# Side-chain changes in a nanobody against a GP-PDE domain protein

The starting design was a 116-residue nanobody (VHH), modelled against two helical stretches and the adjoining loops of a GP-PDE domain-containing protein from unclassified Candidatus Omnitrophota. All structures and binding outcomes reported here were computed, and none was measured.

Target sequence: MVELDVQVTLDGRLVIFHDKRLERTTDGRGVLTHTRYADAARLDAGGWFHPRFSGERILLVSQALRRIPPRMGVNLELKRTAAPRPLIRRLLRLLRHVPKQRRILLSSFDPGLIRLAASSRRPRALICRAQPDRSLRQAIRLGCAAWHPFHTLVTPRRVAAAHAAGLRVHAWTVDEVRAARRLTRMGVDGIFTNDPARLARISR

Starting design: EVQLQASGGGLVQAGGSLRLSCAASRSLSDLLVSGWYRQAPGKQRELVASIKRAGIIYYPDSVKGRFAISRDNAENTVYLQMNSLKPEDTAVYYCNTIDDSLQRFWGQGTQVTVSS

Folding the sequences together gives this model.
Amino acid sequence: MVELDVQVTLDGRLVIFHDKRLERTTDGRGVLTHTRYADAARLDAGGWFHPRFSGERILLVSQALRRIPPRMGVNLELKRTAAPRPLIRRLLRLLRHVPKQRRILLSSFDPGLIRLAASSRRPRALICRAQPDRSLRQAIRLGCAAWHPFHTLVTPRRVAAAHAAGLRVHAWTVDEVRAARRLTRMGVDGIFTNDPARLARISR
Amino acid sequence: EVQLQASGGGLVQAGGSLRLSCAASRSLSDLLVSGWYRQAPGKQRELVASIKRAGIIYYPDSVKGRFAISRDNAENTVYLQMNSLKPEDTAVYYCNTIDDSLQRFWGQGTQVTVSS
Repeated sequence: MVELDVQVTLDGRLVIFHDKRLERTTDGRGVLTHTRYADAARLDAGGWFHPRFSGERILLVSQALRRIPPRMGVNLELKRTAAPRPLIRRLLRLLRHVPKQRRILLSSFDPGLIRLAASSRRPRALICRAQPDRSLRQAIRLGCAAWHPFHTLVTPRRVAAAHAAGLRVHAWTVDEVRAARRLTRMGVDGIFTNDPARLARISR
Repeated sequence: EVQLQASGGGLVQAGGSLRLSCAASRSLSDLLVSGWYRQAPGKQRELVASIKRAGIIYYPDSVKGRFAISRDNAENTVYLQMNSLKPEDTAVYYCNTIDDSLQRFWGQGTQVTVSS
């Protein structure tokens, strides 16, 4: 499953973009939600990484989905935004044209976005960096399929409560073998990692 | 703090049905999750059904379509209707609740035996 960071432009287009502002990873300036898609689409999004990637562009979510194999699951991370209803309205329109058998997970740090996304009928996950008991209760109340805590927030008690409510637990970001083993013993259902090859040796 | 009393177990032939009941000492509307677990000899305890305060229900694939959880908030009772029983469903069944502090409470087990 691949993860895509989703934001909305001034004129309501869904793009794959991580930061709130354009400056770190493009040749543009300003806040993405205050930028029209046509203007955002002209920016160089590759040159910041290496000059040979100069000319890479900010993608629409629809363009990214066409490039990803249909059997690959996609986790759409909905980024916090000043325009939550436009984001969700456009997301719901997009998802009506995506086959139900395509595995789409909607995740967010923002429980308001998760609540608004309920009518999509796609599985949803609440991501948690802090206040894990409050976050887990929210995930349960919102009818999430999963809870995505930062790995240091995982305890046996919290895993048991999530499982009792029928939620899967996916911890992030786990790059150390010892931490992955500890989480597996607690009953965590999955981990997000930057180094999947290193952690594959644990499953053996 | 929460006392749970499970009942309704017994011996039944394969293909038969049983209904389990779990009476709670507190209002079910004050509990975050209520549910049923089972444990066969030599196996770990596993969730078979849960119902959240808002009425959202979960079943694992092993029992989906055969088991039905329900509750009666006026009687503070959670039910598990078990249909099309298989020998593999033989286990001790436990009811369980979780409050808003994420604290778990267990009932006494009730034996379900499904003969072939």

Residues are numbered sequentially along each chain, not by an antibody scheme. In CDR1, the binder's Leu32 and Val33 lay against the target's Ile140, also reaching Arg137 and Ala165, respectively. Framework residues Tyr37 and Leu47 covered the target's Ala164. In CDR2, Ser50 and Lys52 hydrogen-bonded to the target backbone at Ala164 and Ala165, Tyr58 rested on Gly166, and Arg53 sat near the like-charged Arg141. In CDR3, Asp100 formed a salt bridge with the target's Arg141, while Ile98, Ser101, Leu102 and Arg104 met the helical surface around Asp133 and from Arg157 to Ala164.

Each round changed the running best, initially this design.

## Round 1: positions 50 and 100

As long as serine 50 to leucine and aspartate 100 to valine were included, the binder was predicted to fall far below the running best. Ser50 had hydrogen-bonded to the backbone of the target's Ala164, and Asp100 had made a backbone hydrogen bond to Arg137 alongside its salt bridge. The variant had no reliable pose. Both replacements removed polar groups, but their effects could not be separated.

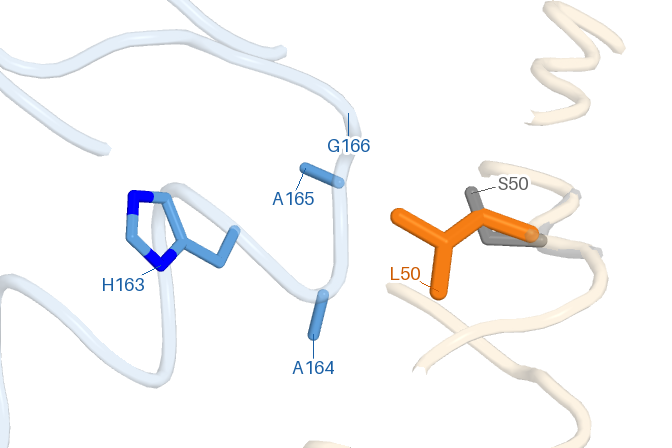
Serine 50 to leucine, overlaid on the earlier pose near the target's His163 to Gly166, with the old side chain gray, the new one orange and target residues blue. In every panel, a dashed line is a polar contact in that particular model; the discussion ignores those that don't recur across predictions.

## Round 2: position 102

The change was leucine 102 to asparagine, and the predicted hold on the target was much looser. Leu102 had packed against the target's Asp133 and Ala161, whereas the variant could not be placed with confidence. Asparagine is similar in size but polar, suggesting that this spot needed a nonpolar surface.

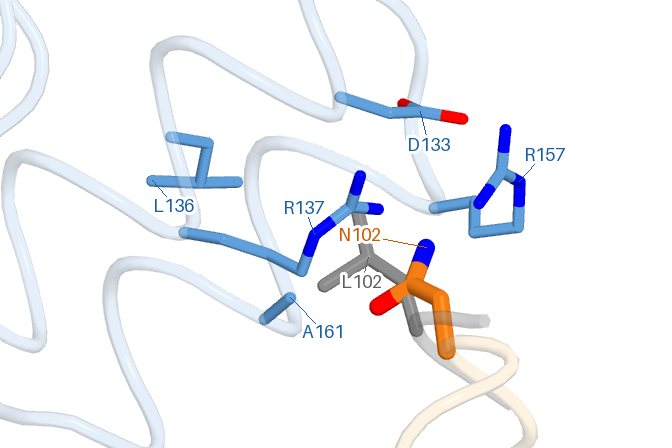
Leucine 102 to asparagine, overlaid on the earlier pose near the target's Asp133, Leu136 and Ala161.

## Round 3: position 102

For leucine 102 to phenylalanine, predicted binding improved relative to the running best. The ring kept leucine's contacts with the target's Asp133 and Ala161 and added Leu136, Arg137, Arg157 and Arg158. It probably filled the space between the helices more completely, as arginine's long carbon stem offers packing surface despite its charged tip. Phe102 was carried forward.

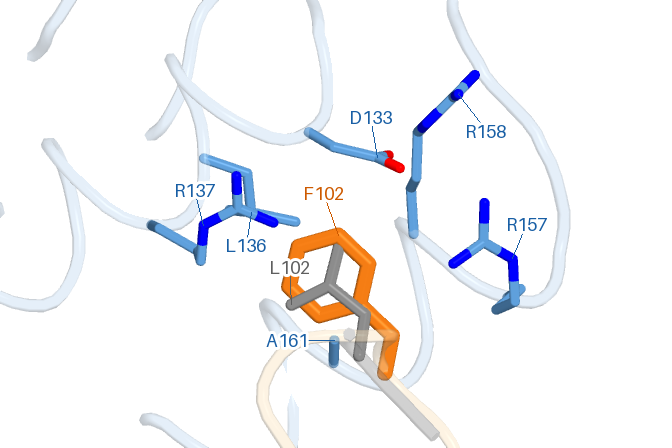
Leucine 102 to phenylalanine among the target's Asp133, Leu136, Arg137, Arg157, Arg158 and Ala161.

## Round 4: position 58

With tyrosine 58 to aspartate included, the binder was expected to underperform the running best by a wide margin. Tyr58 had lain on the target's Gly166, and no dependable pose emerged without it. Glycine leaves the backbone exposed for a flat ring to cover, which a short, charged side chain would probably do poorly.

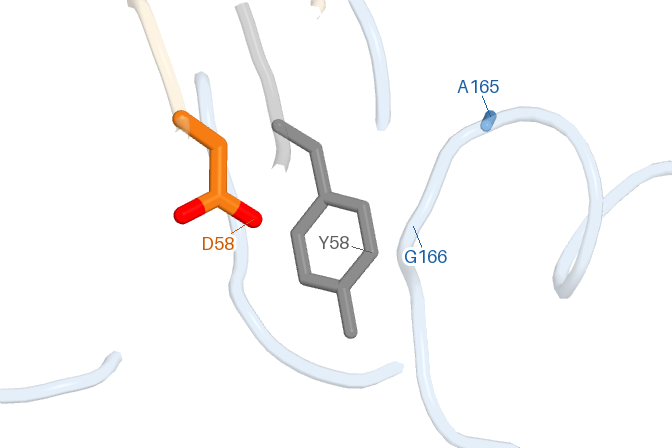
Tyrosine 58 to aspartate beside the target's Ala165 and Gly166.

## Round 5: position 58

Changing tyrosine 58 to lysine made the modelled hold on the target far looser. The binder's placement again became uncertain. Since both charges fared badly, the likelier cause was loss of the ring over the target's Gly166, rather than the sign of the charge.

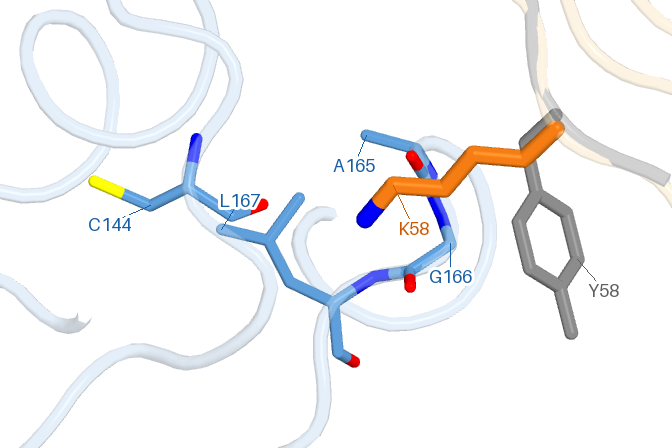
Tyrosine 58 to lysine, overlaid on the earlier pose near the target's Cys144, Ala165, Gly166 and Leu167.

## Round 6: position 32

For leucine 32 to isoleucine, computed binding weakened relative to the running best. Leu32 had packed on the target's Arg137 and Ile140, but isoleucine only grazed Ile140. The backbone hydrogen bond from the binder's Ser101 to the target's Arg157 also disappeared. Branching closer to the backbone apparently placed the same bulk less usefully.

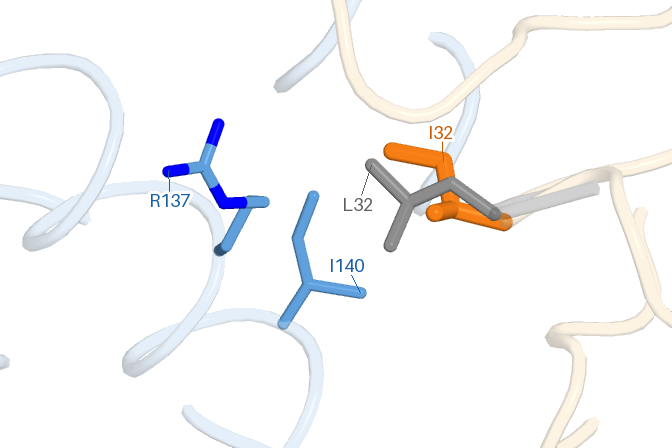
Leucine 32 to isoleucine beside the target's Arg137 and Ile140.

## Round 7: position 56

With isoleucine 56 to valine in place, the binder was predicted to trail the running best badly. Ile56 had lightly brushed the target from Ile140 to Gly143, while the shorter valine brushed only Gly143. Reach may have mattered, although such faint contacts did not explain so large a drop.

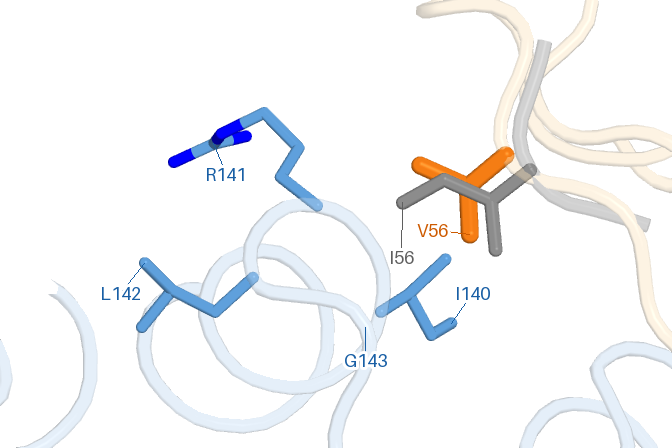
Isoleucine 56 to valine near the target's Ile140, Arg141, Leu142 and Gly143.

## Round 8: position 100

The change was aspartate 100 to glycine, and the expected hold on the target was much looser. In the running best, Asp100 packed against the target's Arg137 and made a backbone hydrogen bond to it. The variant yielded no trustworthy pose. Glycine could in principle keep that bond, but its flexibility may have unsettled CDR3.

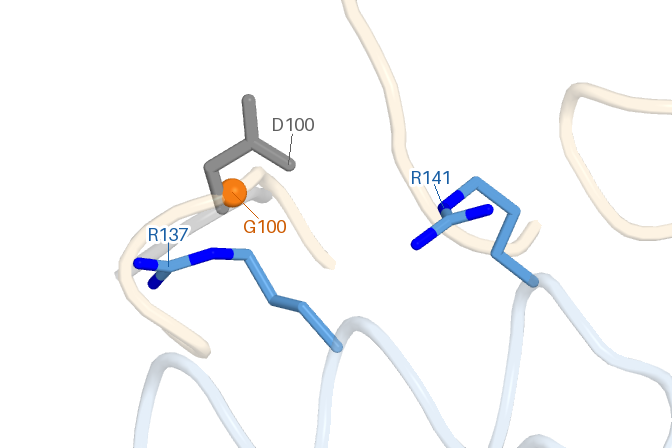
Aspartate 100 to glycine near the target's Arg137 and Arg141.

## Round 9: position 52

For lysine 52 to valine, modelled binding improved on the running best. Valine retained the packing against the target's Ile140 and Ala165 but gave up lysine's hydrogen bond to the Ala165 backbone. A compact hydrophobic group plausibly suited these nonpolar neighbours better than a flexible, charged one. Val52 was carried forward alongside Phe102.

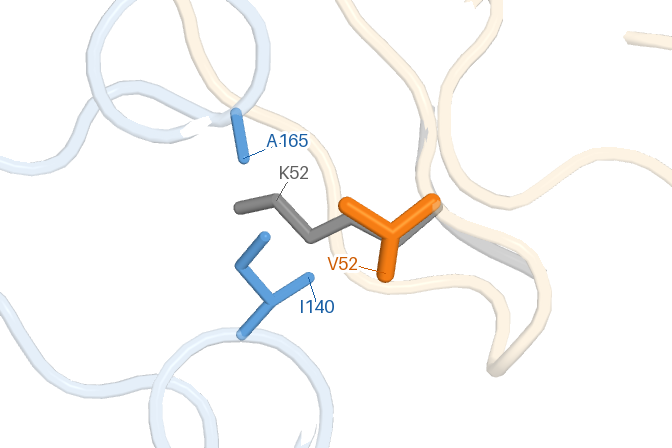
Lysine 52 to valine beside the target's Ile140 and Ala165.

## Round 10: position 50

As long as serine 50 to valine was included, the binder was predicted to lag far behind the running best. No convincing pose was obtained. Valine is bulkier than serine and lacks a hydroxyl, so it probably lost the hydrogen bond to the target's Ala164 backbone and may have crowded the site.

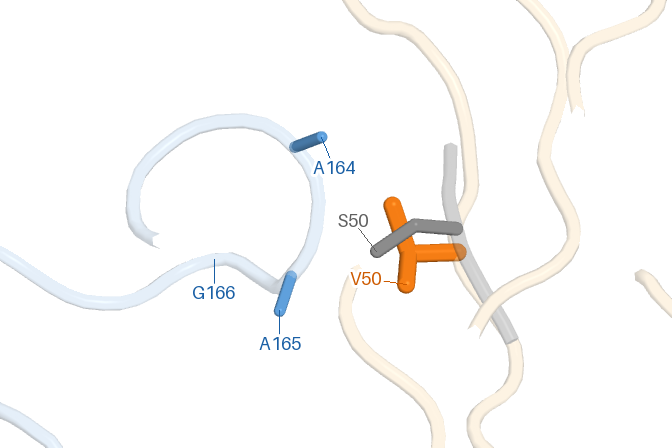
Serine 50 to valine beside the target's Ala164, Ala165 and Gly166.

## Round 11: positions 58 and 100

The changes were tyrosine 58 to phenylalanine and aspartate 100 to phenylalanine, and the predicted hold was neither clearly tighter nor looser. Phe58 still covered the target's Gly166. Phe100 kept the backbone hydrogen bond to Arg137 but lost the packing there, while the binder's Arg104 gained a hydrogen bond to the target's Ala160 backbone. Neither the hydroxyl at 58 nor the charge at 100 appeared essential, though opposing effects could have cancelled. Neither change was kept.

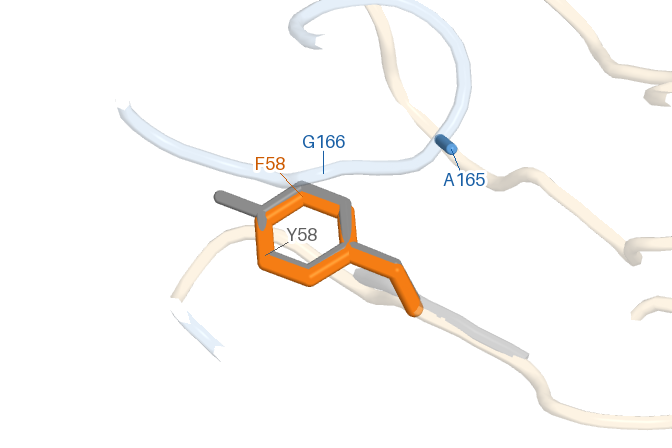
Tyrosine 58 to phenylalanine beside the target's Ala165 and Gly166.

## Round 12: positions 33 and 57

For valine 33 to isoleucine together with isoleucine 57 to lysine, computed binding improved relative to the running best. Ile33 packed on the target's Ala164 and Ala165, as Val33 had by this stage, and neither residue at 57 made steady target contact. The binder's Tyr58 gained packing on Ala165. The fit over the alanines may have become closer, but neither change could be credited alone. Both were carried forward.

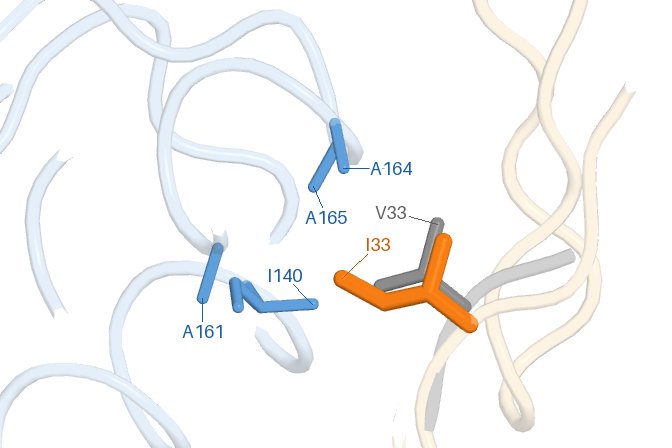
Valine 33 to isoleucine near the target's Ile140, Ala161, Ala164 and Ala165.

## Round 13: position 56

With isoleucine 56 to arginine included, the binder was expected to track the running best closely. In place of isoleucine's glancing contacts, arginine hydrogen-bonded to the target backbone at Ile140 and Ala165 and packed on Gly143. However, the binder's Leu32 lost its packing on Ile140, possibly offsetting those gains. Ile56 was retained.

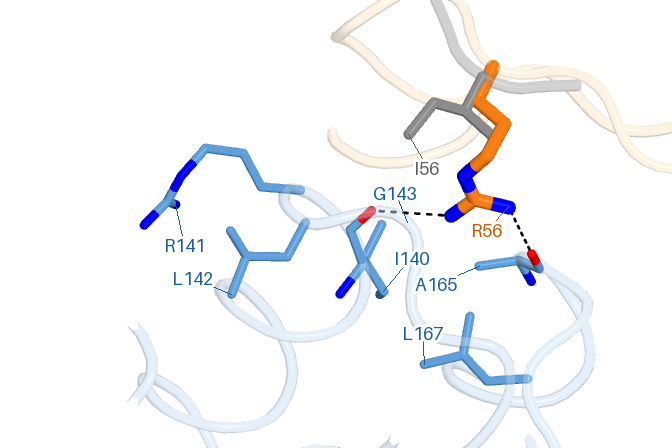
Isoleucine 56 to arginine near the target's Ile140, Gly143 and Ala165.

## Round 14: position 31

Changing leucine 31 to phenylalanine left the modelled hold on the target about the same. Neither side chain touched the target consistently, which may explain the tolerance, although the neighbouring Leu32 stopped packing on the target's Arg137. The change was not adopted.

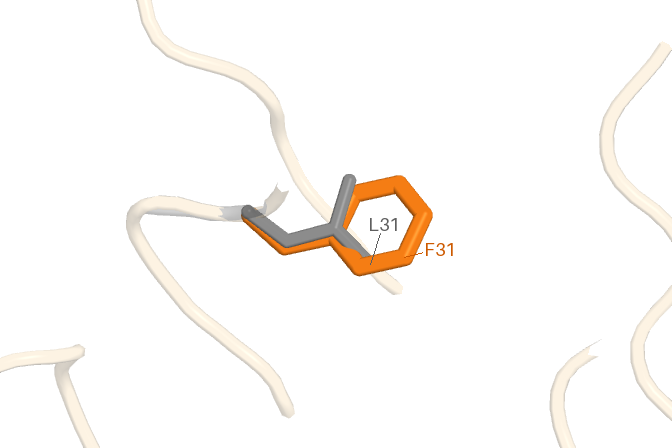
Leucine 31 to phenylalanine, with no target residue close enough to be drawn.

## Round 15: positions 58 and 101

For tyrosine 58 to phenylalanine with serine 101 to aspartate, predicted binding was essentially unchanged from the running best. Phe58 preserved the packing on the target's Ala165 and Gly166, and the binder's Arg104 again gained a hydrogen bond to the Ala160 backbone. Asp101, like the serine it replaced, only skimmed the target's Arg157, so the opposite charges formed no salt bridge. Both changes were set aside.

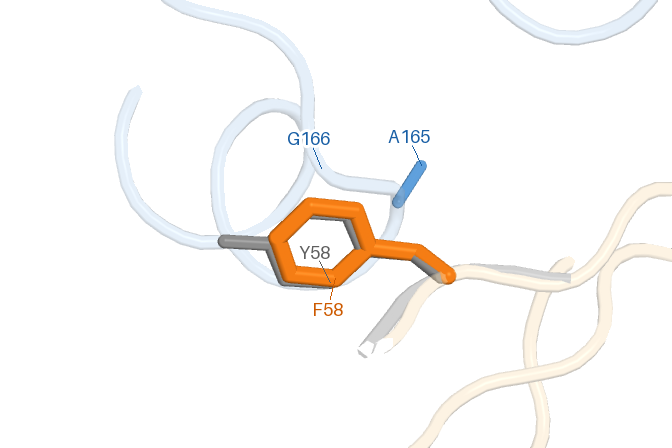
Tyrosine 58 to phenylalanine next to the target's Ala165 and Gly166.

## Round 16: position 50

With serine 50 to aspartate included, the binder was predicted to fall well short of the running best. It adopted a different pose, in which Asp50 paired with the target's Arg181 instead of hydrogen-bonding to the Ala164 backbone. A carboxylate cannot donate a hydrogen bond as serine does and is costly to bury, which probably disfavoured the original site.

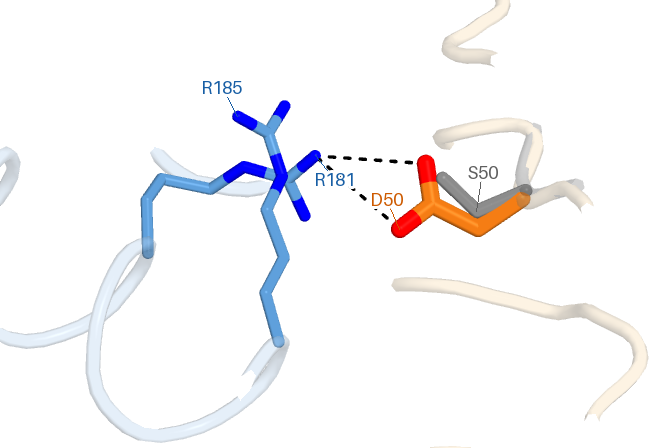
Serine 50 to aspartate near the target's Arg181 and Arg185, with the old binder overlaid on the new pose.

## The final design

The best design came from round 12 and differed from the start by Ile33, Val52, Lys57 and Phe102. It was predicted to bind far better than the starting design, with a confidently modelled interface.

Final sequence: EVQLQASGGGLVQAGGSLRLSCAASRSLSDLLISGWYRQAPGKQRELVASIVRAGIKYYPDSVKGRFAISRDNAENTVYLQMNSLKPEDTAVYYCNTIDDSFQRFWGQGTQVTVSS

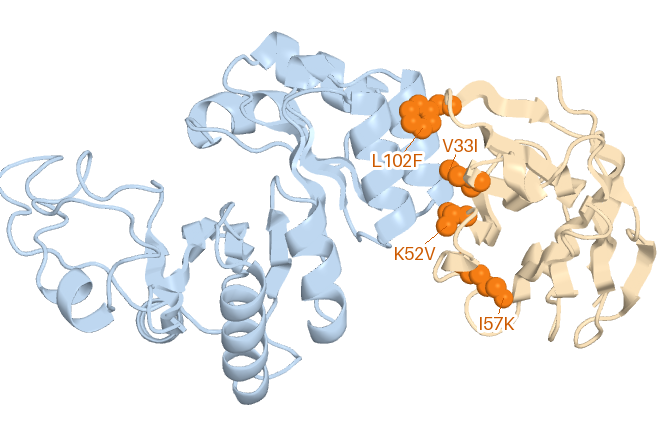
The whole final complex, with the target pale blue, the binder pale orange and side chains that differ from the start shown as orange spheres.

## What the predictions favoured

The predictions favoured close, mostly nonpolar packing on the target's helices. The binder's position 102 did best with an aromatic ring among the target's Leu136, Ala161 and nearby arginines. Leu32 and Val52 covered the target's Ile140, while Leu47 and Ile33 covered Ala164, the latter also reaching Ala165. Position 58 appeared to need a ring over Ala165 and Gly166, whether tyrosine or phenylalanine.

Backbone hydrogen bonds complemented this packing. Position 50 favoured small, neutral serine against the target's Ala164. Position 100 kept its bond to Arg137 as either aspartate or phenylalanine.

The predictions argued against hydrophobic or acidic replacements at 50, a charge at 58, asparagine at 102, glycine at 100, isoleucine at 32 and shortening Ile56 to valine. Although the site was rich in arginine, no variant with an added acidic residue improved predicted binding.